User: What is the target, and where does the binder sit?

Expert: It is a DUF1540 domain-containing protein from Mobiluncus, possibly just one domain of it. The modelled site consists of loops with both polar and hydrophobic residues. Every structure and outcome here is computed, and none is measured.

User: The target sequence is: MSTQPVVSDCAVSDCSYNHDGCQATAMTMGTKGCSTFIALPEVGGLGKQAAVGACQKSDCSFNEHLECQASAVKVGGKTGECLTYHQAA

The starting nanobody, numbered sequentially along its chain, is: QLQLVESGGGLVQAGGSMRLSCAASGTSVIIFMGWHRQAPGKQRELVARISFRRTYYDDSVKGRFTISRDNTKNTVYLQMNSLKVEDTAVYYCAASTVPHKYPYYGEWDYWGQGTQVTVSS

Co-folded model of the target and the binder:
Amino acid sequence: MSTQPVVSDCAVSDCSYNHDGCQATAMTMGTKGCSTFIALPEVGGLGKQAAVGACQKSDCSFNEHLECQASAVKVGGKTGECLTYHQAA
Amino acid sequence: QLQLVESGGGLVQAGGSMRLSCAASGTSVIIFMGWHRQAPGKQRELVARISFRRTYYDDSVKGRFTISRDNTKNTVYLQMNSLKVEDTAVYYCAASTVPHKYPYYGEWDYWGQGTQVTVSS
């Protein structure tokens, strides 16, 4: 089962992985935003759309077993925040 | 491990220009450098930021201010053109040396002492 959601958009323009979208192999959504973010002079990634590898936002309704079940994830530009996040009741 | 020294502030007429400089000394690799300002009675706000890949400007200064960086001297500059009275503030240089942190909103590692910019009408 390789049905992990993809990162459909990332607005963090300073990230080394973000060049026409996130091209990390997989990213981790931390509790305060994408924890795969890095701002180095190197160009990161292997040219493929990133998958969501893990999600630490355990109160998100899409989160099951610390894995995202959404169809895709959008990452915001302020803190690398998950724009797809939905707090569970 | 890193010290930041601002220079270039002072008094200028509205419509005028001024260039601020911030020299960094120390052994740390600088990932982000930026300028913030604090007007009387207001919170400190990010004005401009530069990294290896991108620049960022607050909407209030786009087209008037230009940030630039000389990595060989560890120095960042802020060229301020078409100055307005509302640009009056203490301007602070800041730097981040942590490549995996988001310095956009108050997570800057190092700060300068500030330099006063006063724009008279």

What's the binding verdict on H100L, in the binder's CDR3?

Expert: The starting design has no reliable pose, so H100 has no contacts to cite. The verdict is indifferent: no real change in predicted binding. L100 rests against target F37 and forms a backbone-to-backbone hydrogen bond with target A39, yet these bring no clear gain. The start remains the working design.

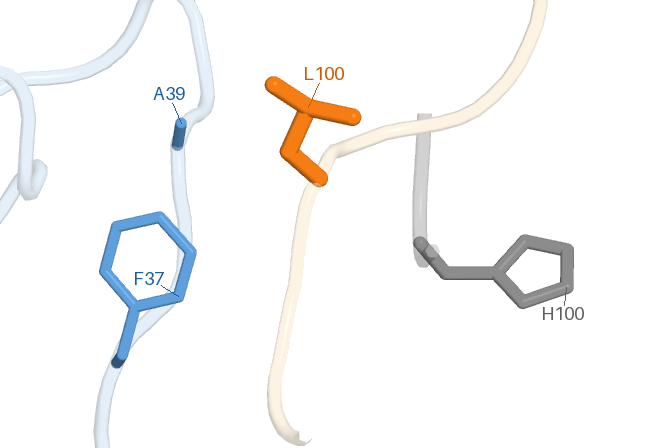
H100L near target F37 and A39, with the old binder laid onto the new pose, the old side chain gray, the new one orange and target residues blue. Each close-up shows one of several predicted models, with close polar atoms joined by dashes; a bond that most other predictions lack is treated as absent in the text.

User: Is P99L, next door, better, worse or the same?

Expert: P99 has no assignable contacts either, and predicted binding is worse with leucine. The pose stays uncertain, so contacts cannot say why.

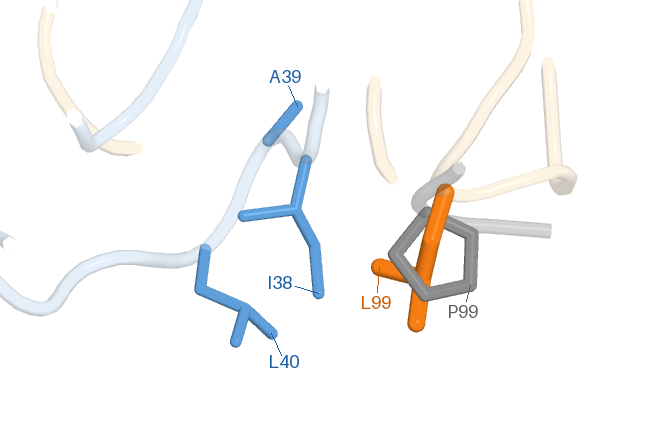
P99L with target I38, A39 and L40.

User: Does R54G, in CDR2, undermine the working design?

Expert: R54's partners are likewise unknown, and the candidate is predicted to keep pace. Glycine only grazes target D14, and the change is not kept.

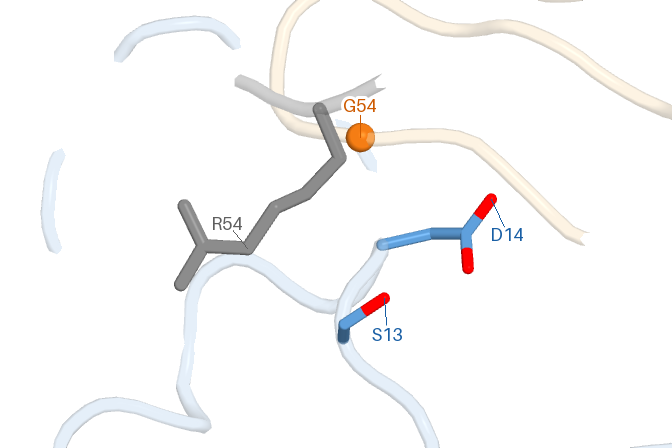
R54G with target S13 and D14.

User: True or false: H100Y, replacing that same CDR3 histidine, would boost affinity.

Expert: True, predicted affinity goes up, and this becomes the working design. Y100 only brushes target F37, which hardly explains the gain. An effect on the loop's shape is one possibility.

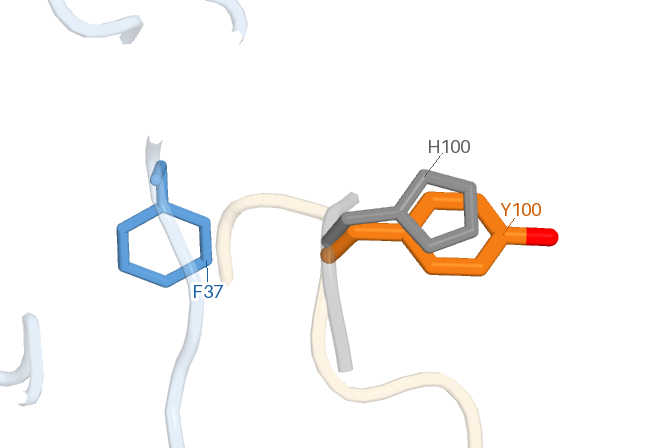
H100Y beside target F37.

User: Is S51H deleterious to binding?

Expert: S51, in CDR2, hydrogen-bonds to target D14, and replacing it is predicted to be deleterious. No dependable pose remains. Histidine may be too bulky for a spot where a small hydroxyl meets the carboxylate.

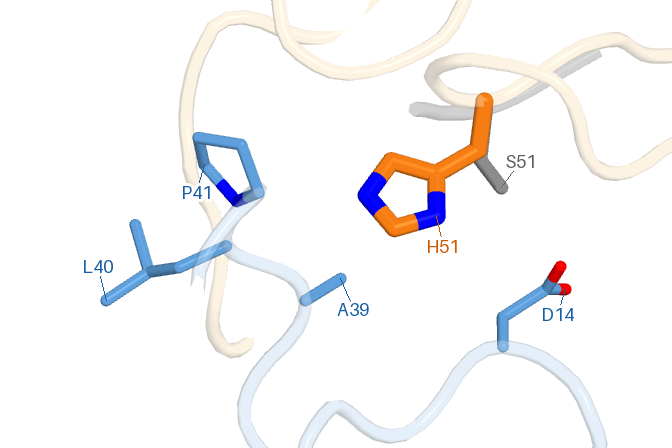
S51H with target D14, A39, L40 and P41.

User: What's the verdict on R54S?

Expert: In the working design, R54 lies against target S13 and D14. The verdict is favorable: stronger predicted binding, so R54S is carried forward with H100Y. Serine hydrogen-bonds to both residues, while binder R53 gains contact with target S16 and hydrogen bonds to the backbone of target L40 and P41. Since glycine brought no gain, albeit in the starting design, the hydroxyl probably matters beyond simply removing arginine.

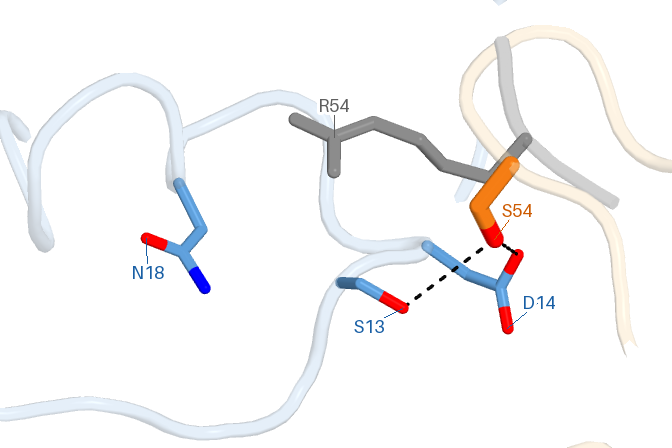
R54S with target S13, D14 and N18.

User: Is Y102A better, worse or the same?

Expert: Y102, in CDR3, nestles among target V12, F37, T79 and G80 and hydrogen-bonds to the backbone of target C34. Alanine is predicted to bind far worse. The pose becomes uncertain, probably because a methyl group cannot replace a ring that bridges several target loops.

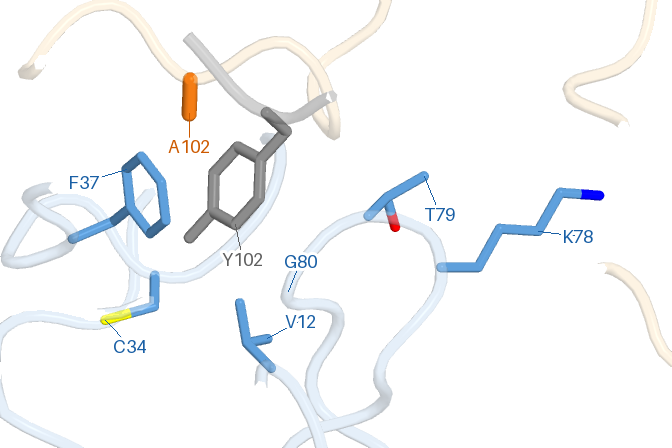
Y102A with target V12, C34, F37, T79 and G80.

User: Does P99T undermine what the working design does well?

Expert: P99 now sits against target I38 and L40, its backbone hydrogen-bonded to that of target A39. Yes, threonine severely undermines predicted binding, leaving no reliable pose. Proline's ring may both supply hydrophobic contact and hold the backbone in position for that bond.

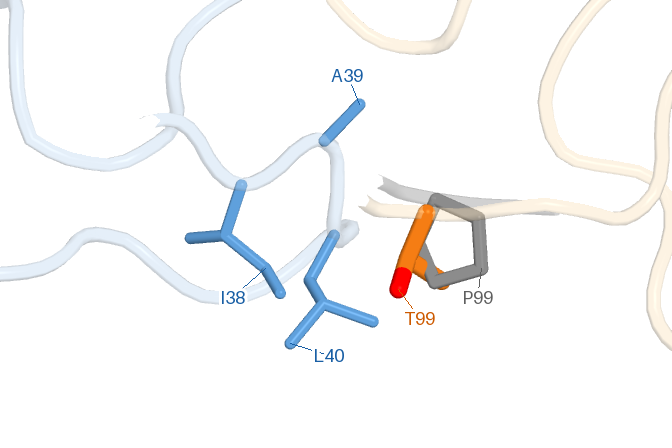
P99T with target I38, A39 and L40.

User: True or false: F52I would boost affinity.

Expert: F52, in CDR2, leans on target L40 and P41. False; computed affinity drops sharply, and the binder cannot be placed with confidence. Isoleucine is also hydrophobic, so the reach or flat face of the ring seems to matter.

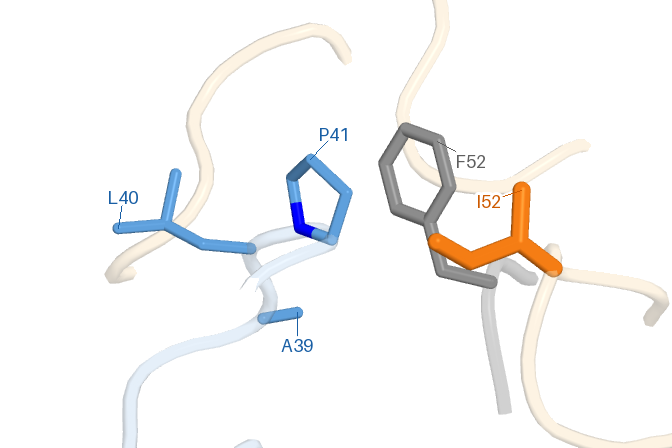
F52I with target A39, L40 and P41.

User: Is P99G deleterious? It removes the ring touching target I38 and L40.

Expert: Yes, it is predicted to be deleterious. Glycine keeps the backbone bond to target A39 but loses both packing contacts. Binder F52 also loses target L40, and binder S54 its bond to target S13, suggesting that a looser CDR3 unsettles CDR2 as well.

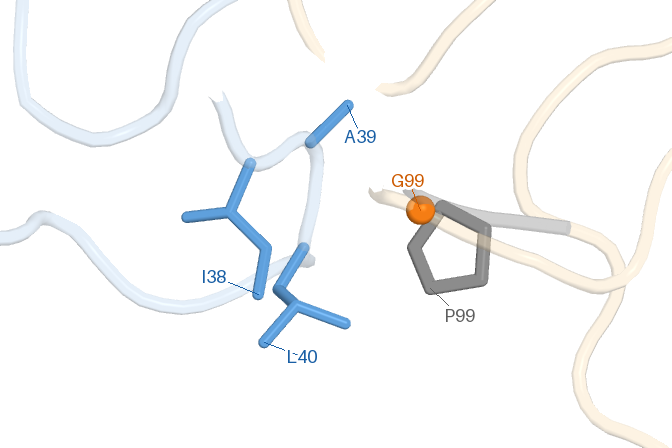
P99G with target I38, A39 and L40.

User: What's the verdict on Y100N, given that the tyrosine only brushes target F37?

Expert: Unfavorable: weaker predicted binding. Asparagine makes glancing contact with target F37 and I38, so the contacts offer little explanation.

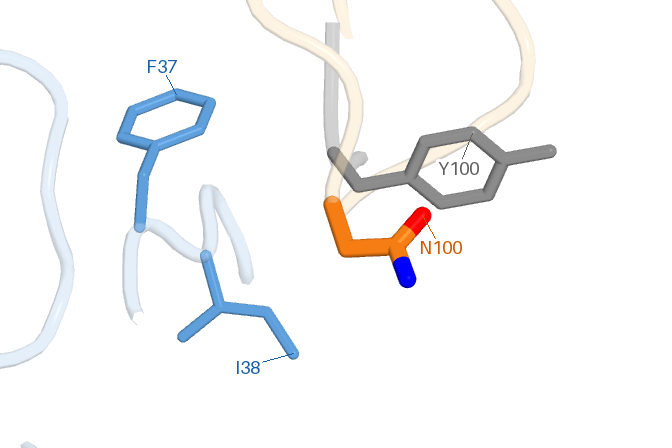
Y100N with target F37 and I38.

User: Is Y102W better, worse or the same?

Expert: Y102 has its ring against target V12, F37, T79 and G80, plus the bond to target C34. Tryptophan is worse for predicted binding. It keeps those packing partners, and binder F32 gains contact with target F37, but the C34 bond disappears. So do binder R53's bonds to the backbone of target L40, P41 and E42. The site appears to suit tyrosine's size and hydroxyl.

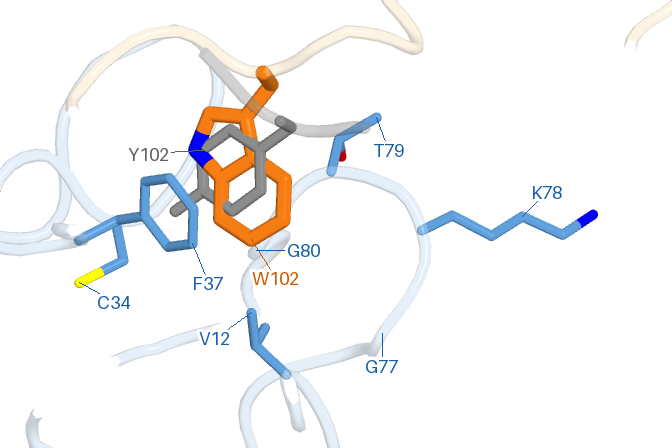
Y102W with target V12, C34, F37, T79 and G80.

User: Does Y105R undermine the working design?

Expert: Y105, in CDR3, rests on target T79. Yes, the change undermines modelled binding. Arginine finds no steady partner, and binder R53 again loses its three backbone bonds. A flexible, charged chain probably covers the threonine less well than a ring does.

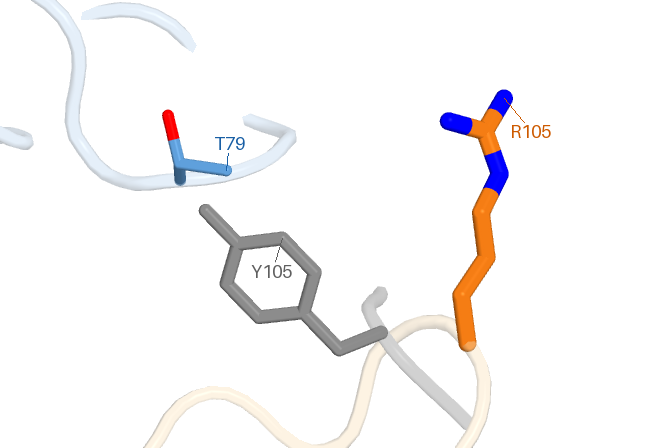
Y105R beside target T79.

User: True or false: I31P would boost affinity.

Expert: I31, in CDR1, contacts target A39. True, predicted affinity rises greatly, and I31P joins the working design. Proline still contacts A39, but the surroundings shift. Binder S51 now packs against target D14, and binder Y104 against target T79. Binder R53 trades its bonds to the backbone of target L40 and P41 for one to that of C15, and binder R49 loses a salt bridge with target D14. Proline may stiffen CDR1 in a shape that seats the other loops better.

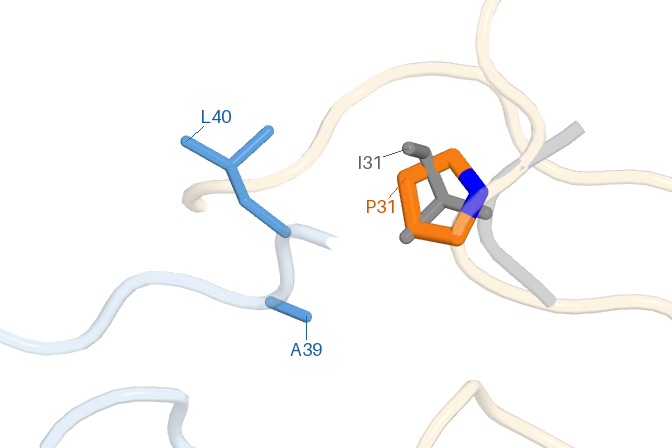
I31P with target A39 and L40.

User: Is R53I deleterious?

Expert: R53, in CDR2, now lies along target D14 while bonding to the backbone of target C15. Yes, the predicted loss is large. No trustworthy pose remains, plausibly because isoleucine's short, nonpolar side chain cannot donate that hydrogen bond.

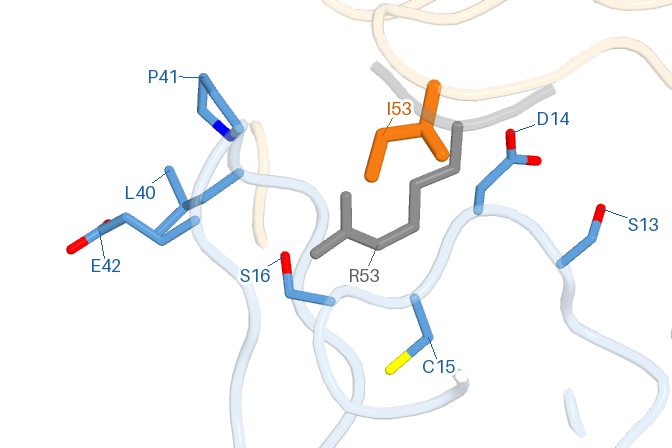
R53I with target S13 to S16 and L40 to E42.

User: What's the verdict on Y100V?

Expert: Y100 now skims target F37 and I38. The verdict is very unfavorable: much weaker predicted binding, with no settled pose. Such light contacts do not explain it, though valine's branching near the backbone might distort CDR3.

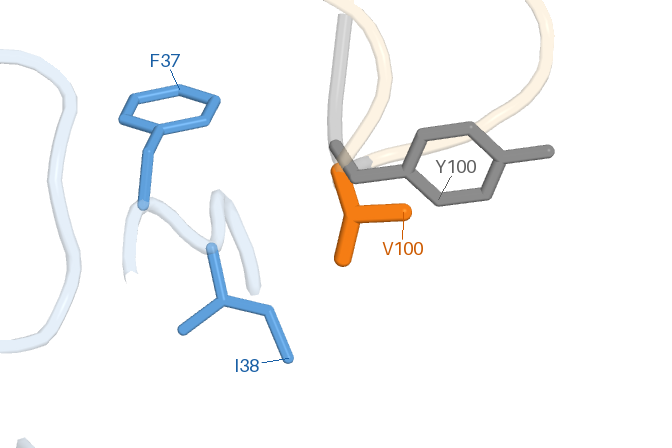
Y100V with target F37 and I38.

User: Is Y102I better, worse or the same?

Expert: Y102 still touches target V12, F37, T79 and G80 and bonds to C34. Isoleucine is predicted to bind worse, and it retains only F37. Binder Y104 and Y105 both lose target T79, and binder S54 touches target D14 without hydrogen-bonding to it. Hydrophobicity alone seems insufficient to anchor this part of CDR3.

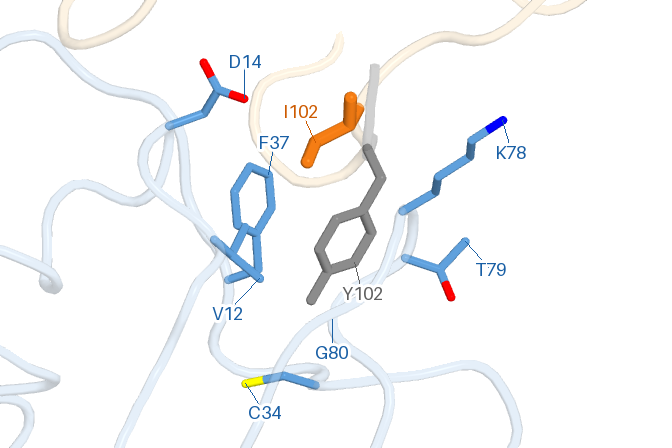
Y102I with target V12, D14, C34, F37, T79 and G80.

User: Does P99S undermine the working design, where the proline still meets target I38, A39 and L40?

Expert: Yes, predicted binding falls steeply. Serine keeps the backbone bond to target A39 and contact with L40, but loses I38. As with glycine, keeping the bond is not enough, which points to proline's shape and rigidity.

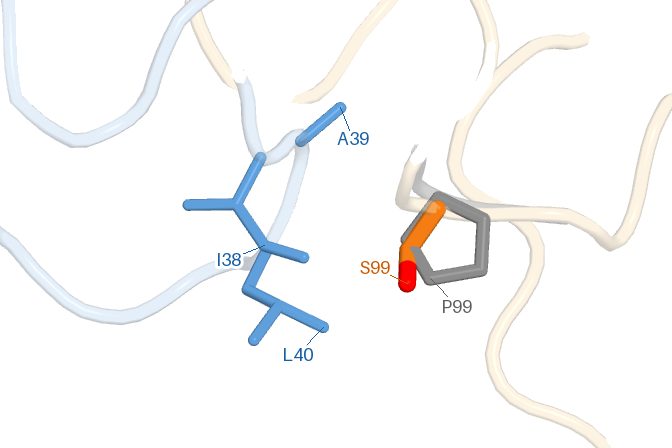
P99S with target I38, A39 and L40.

User: Which candidate ranks best overall?

Expert: I31P/R54S/H100Y, which is predicted to bind far better than the start and has a confidently modelled interface. Its sequence is: QLQLVESGGGLVQAGGSMRLSCAASGTSVIPFMGWHRQAPGKQRELVARISFRSTYYDDSVKGRFTISRDNTKNTVYLQMNSLKVEDTAVYYCAASTVPYKYPYYGEWDYWGQGTQVTVSS

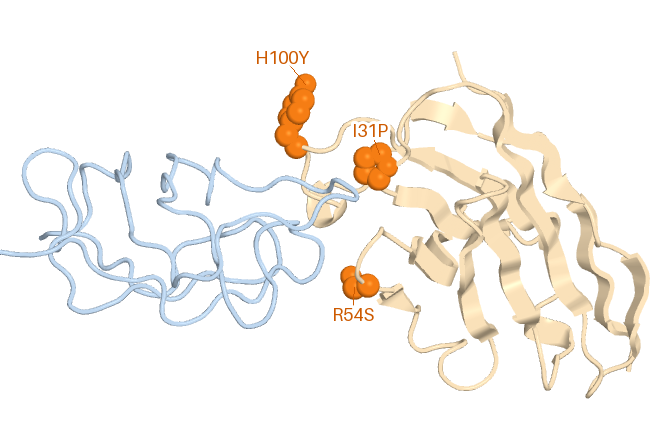
The final complex, with the target pale blue, the binder pale orange and the side chains of I31P/R54S/H100Y as orange spheres.

User: What does this target want from a binder?

Expert: Along target S13 to C15, the predictions favor hydrogen-bond donors from CDR2: small serines at binder positions 51 and 54, and arginine at 53. Along the hydrophobic stretch from target I38 to P41, they favor rings: prolines at binder positions 31 and 99, and phenylalanine at 52. Binder F32 also contacts target D14 and A39, though no candidate varies it.

In CDR3, they favor tyrosine at 102 to span target V12, F37, T79 and G80 and bond to the C34 backbone. Binder Y105 and the untested Y104 cover target T79, with Y104 also reaching K78. Tyrosine is the preferred residue among those tried at binder position 100, despite its slight contact.

The predictions argue against replacing binder P99 or Y102, putting histidine at 51 or arginine at 105, and using isoleucine at 52 or 53, or valine or asparagine at 100.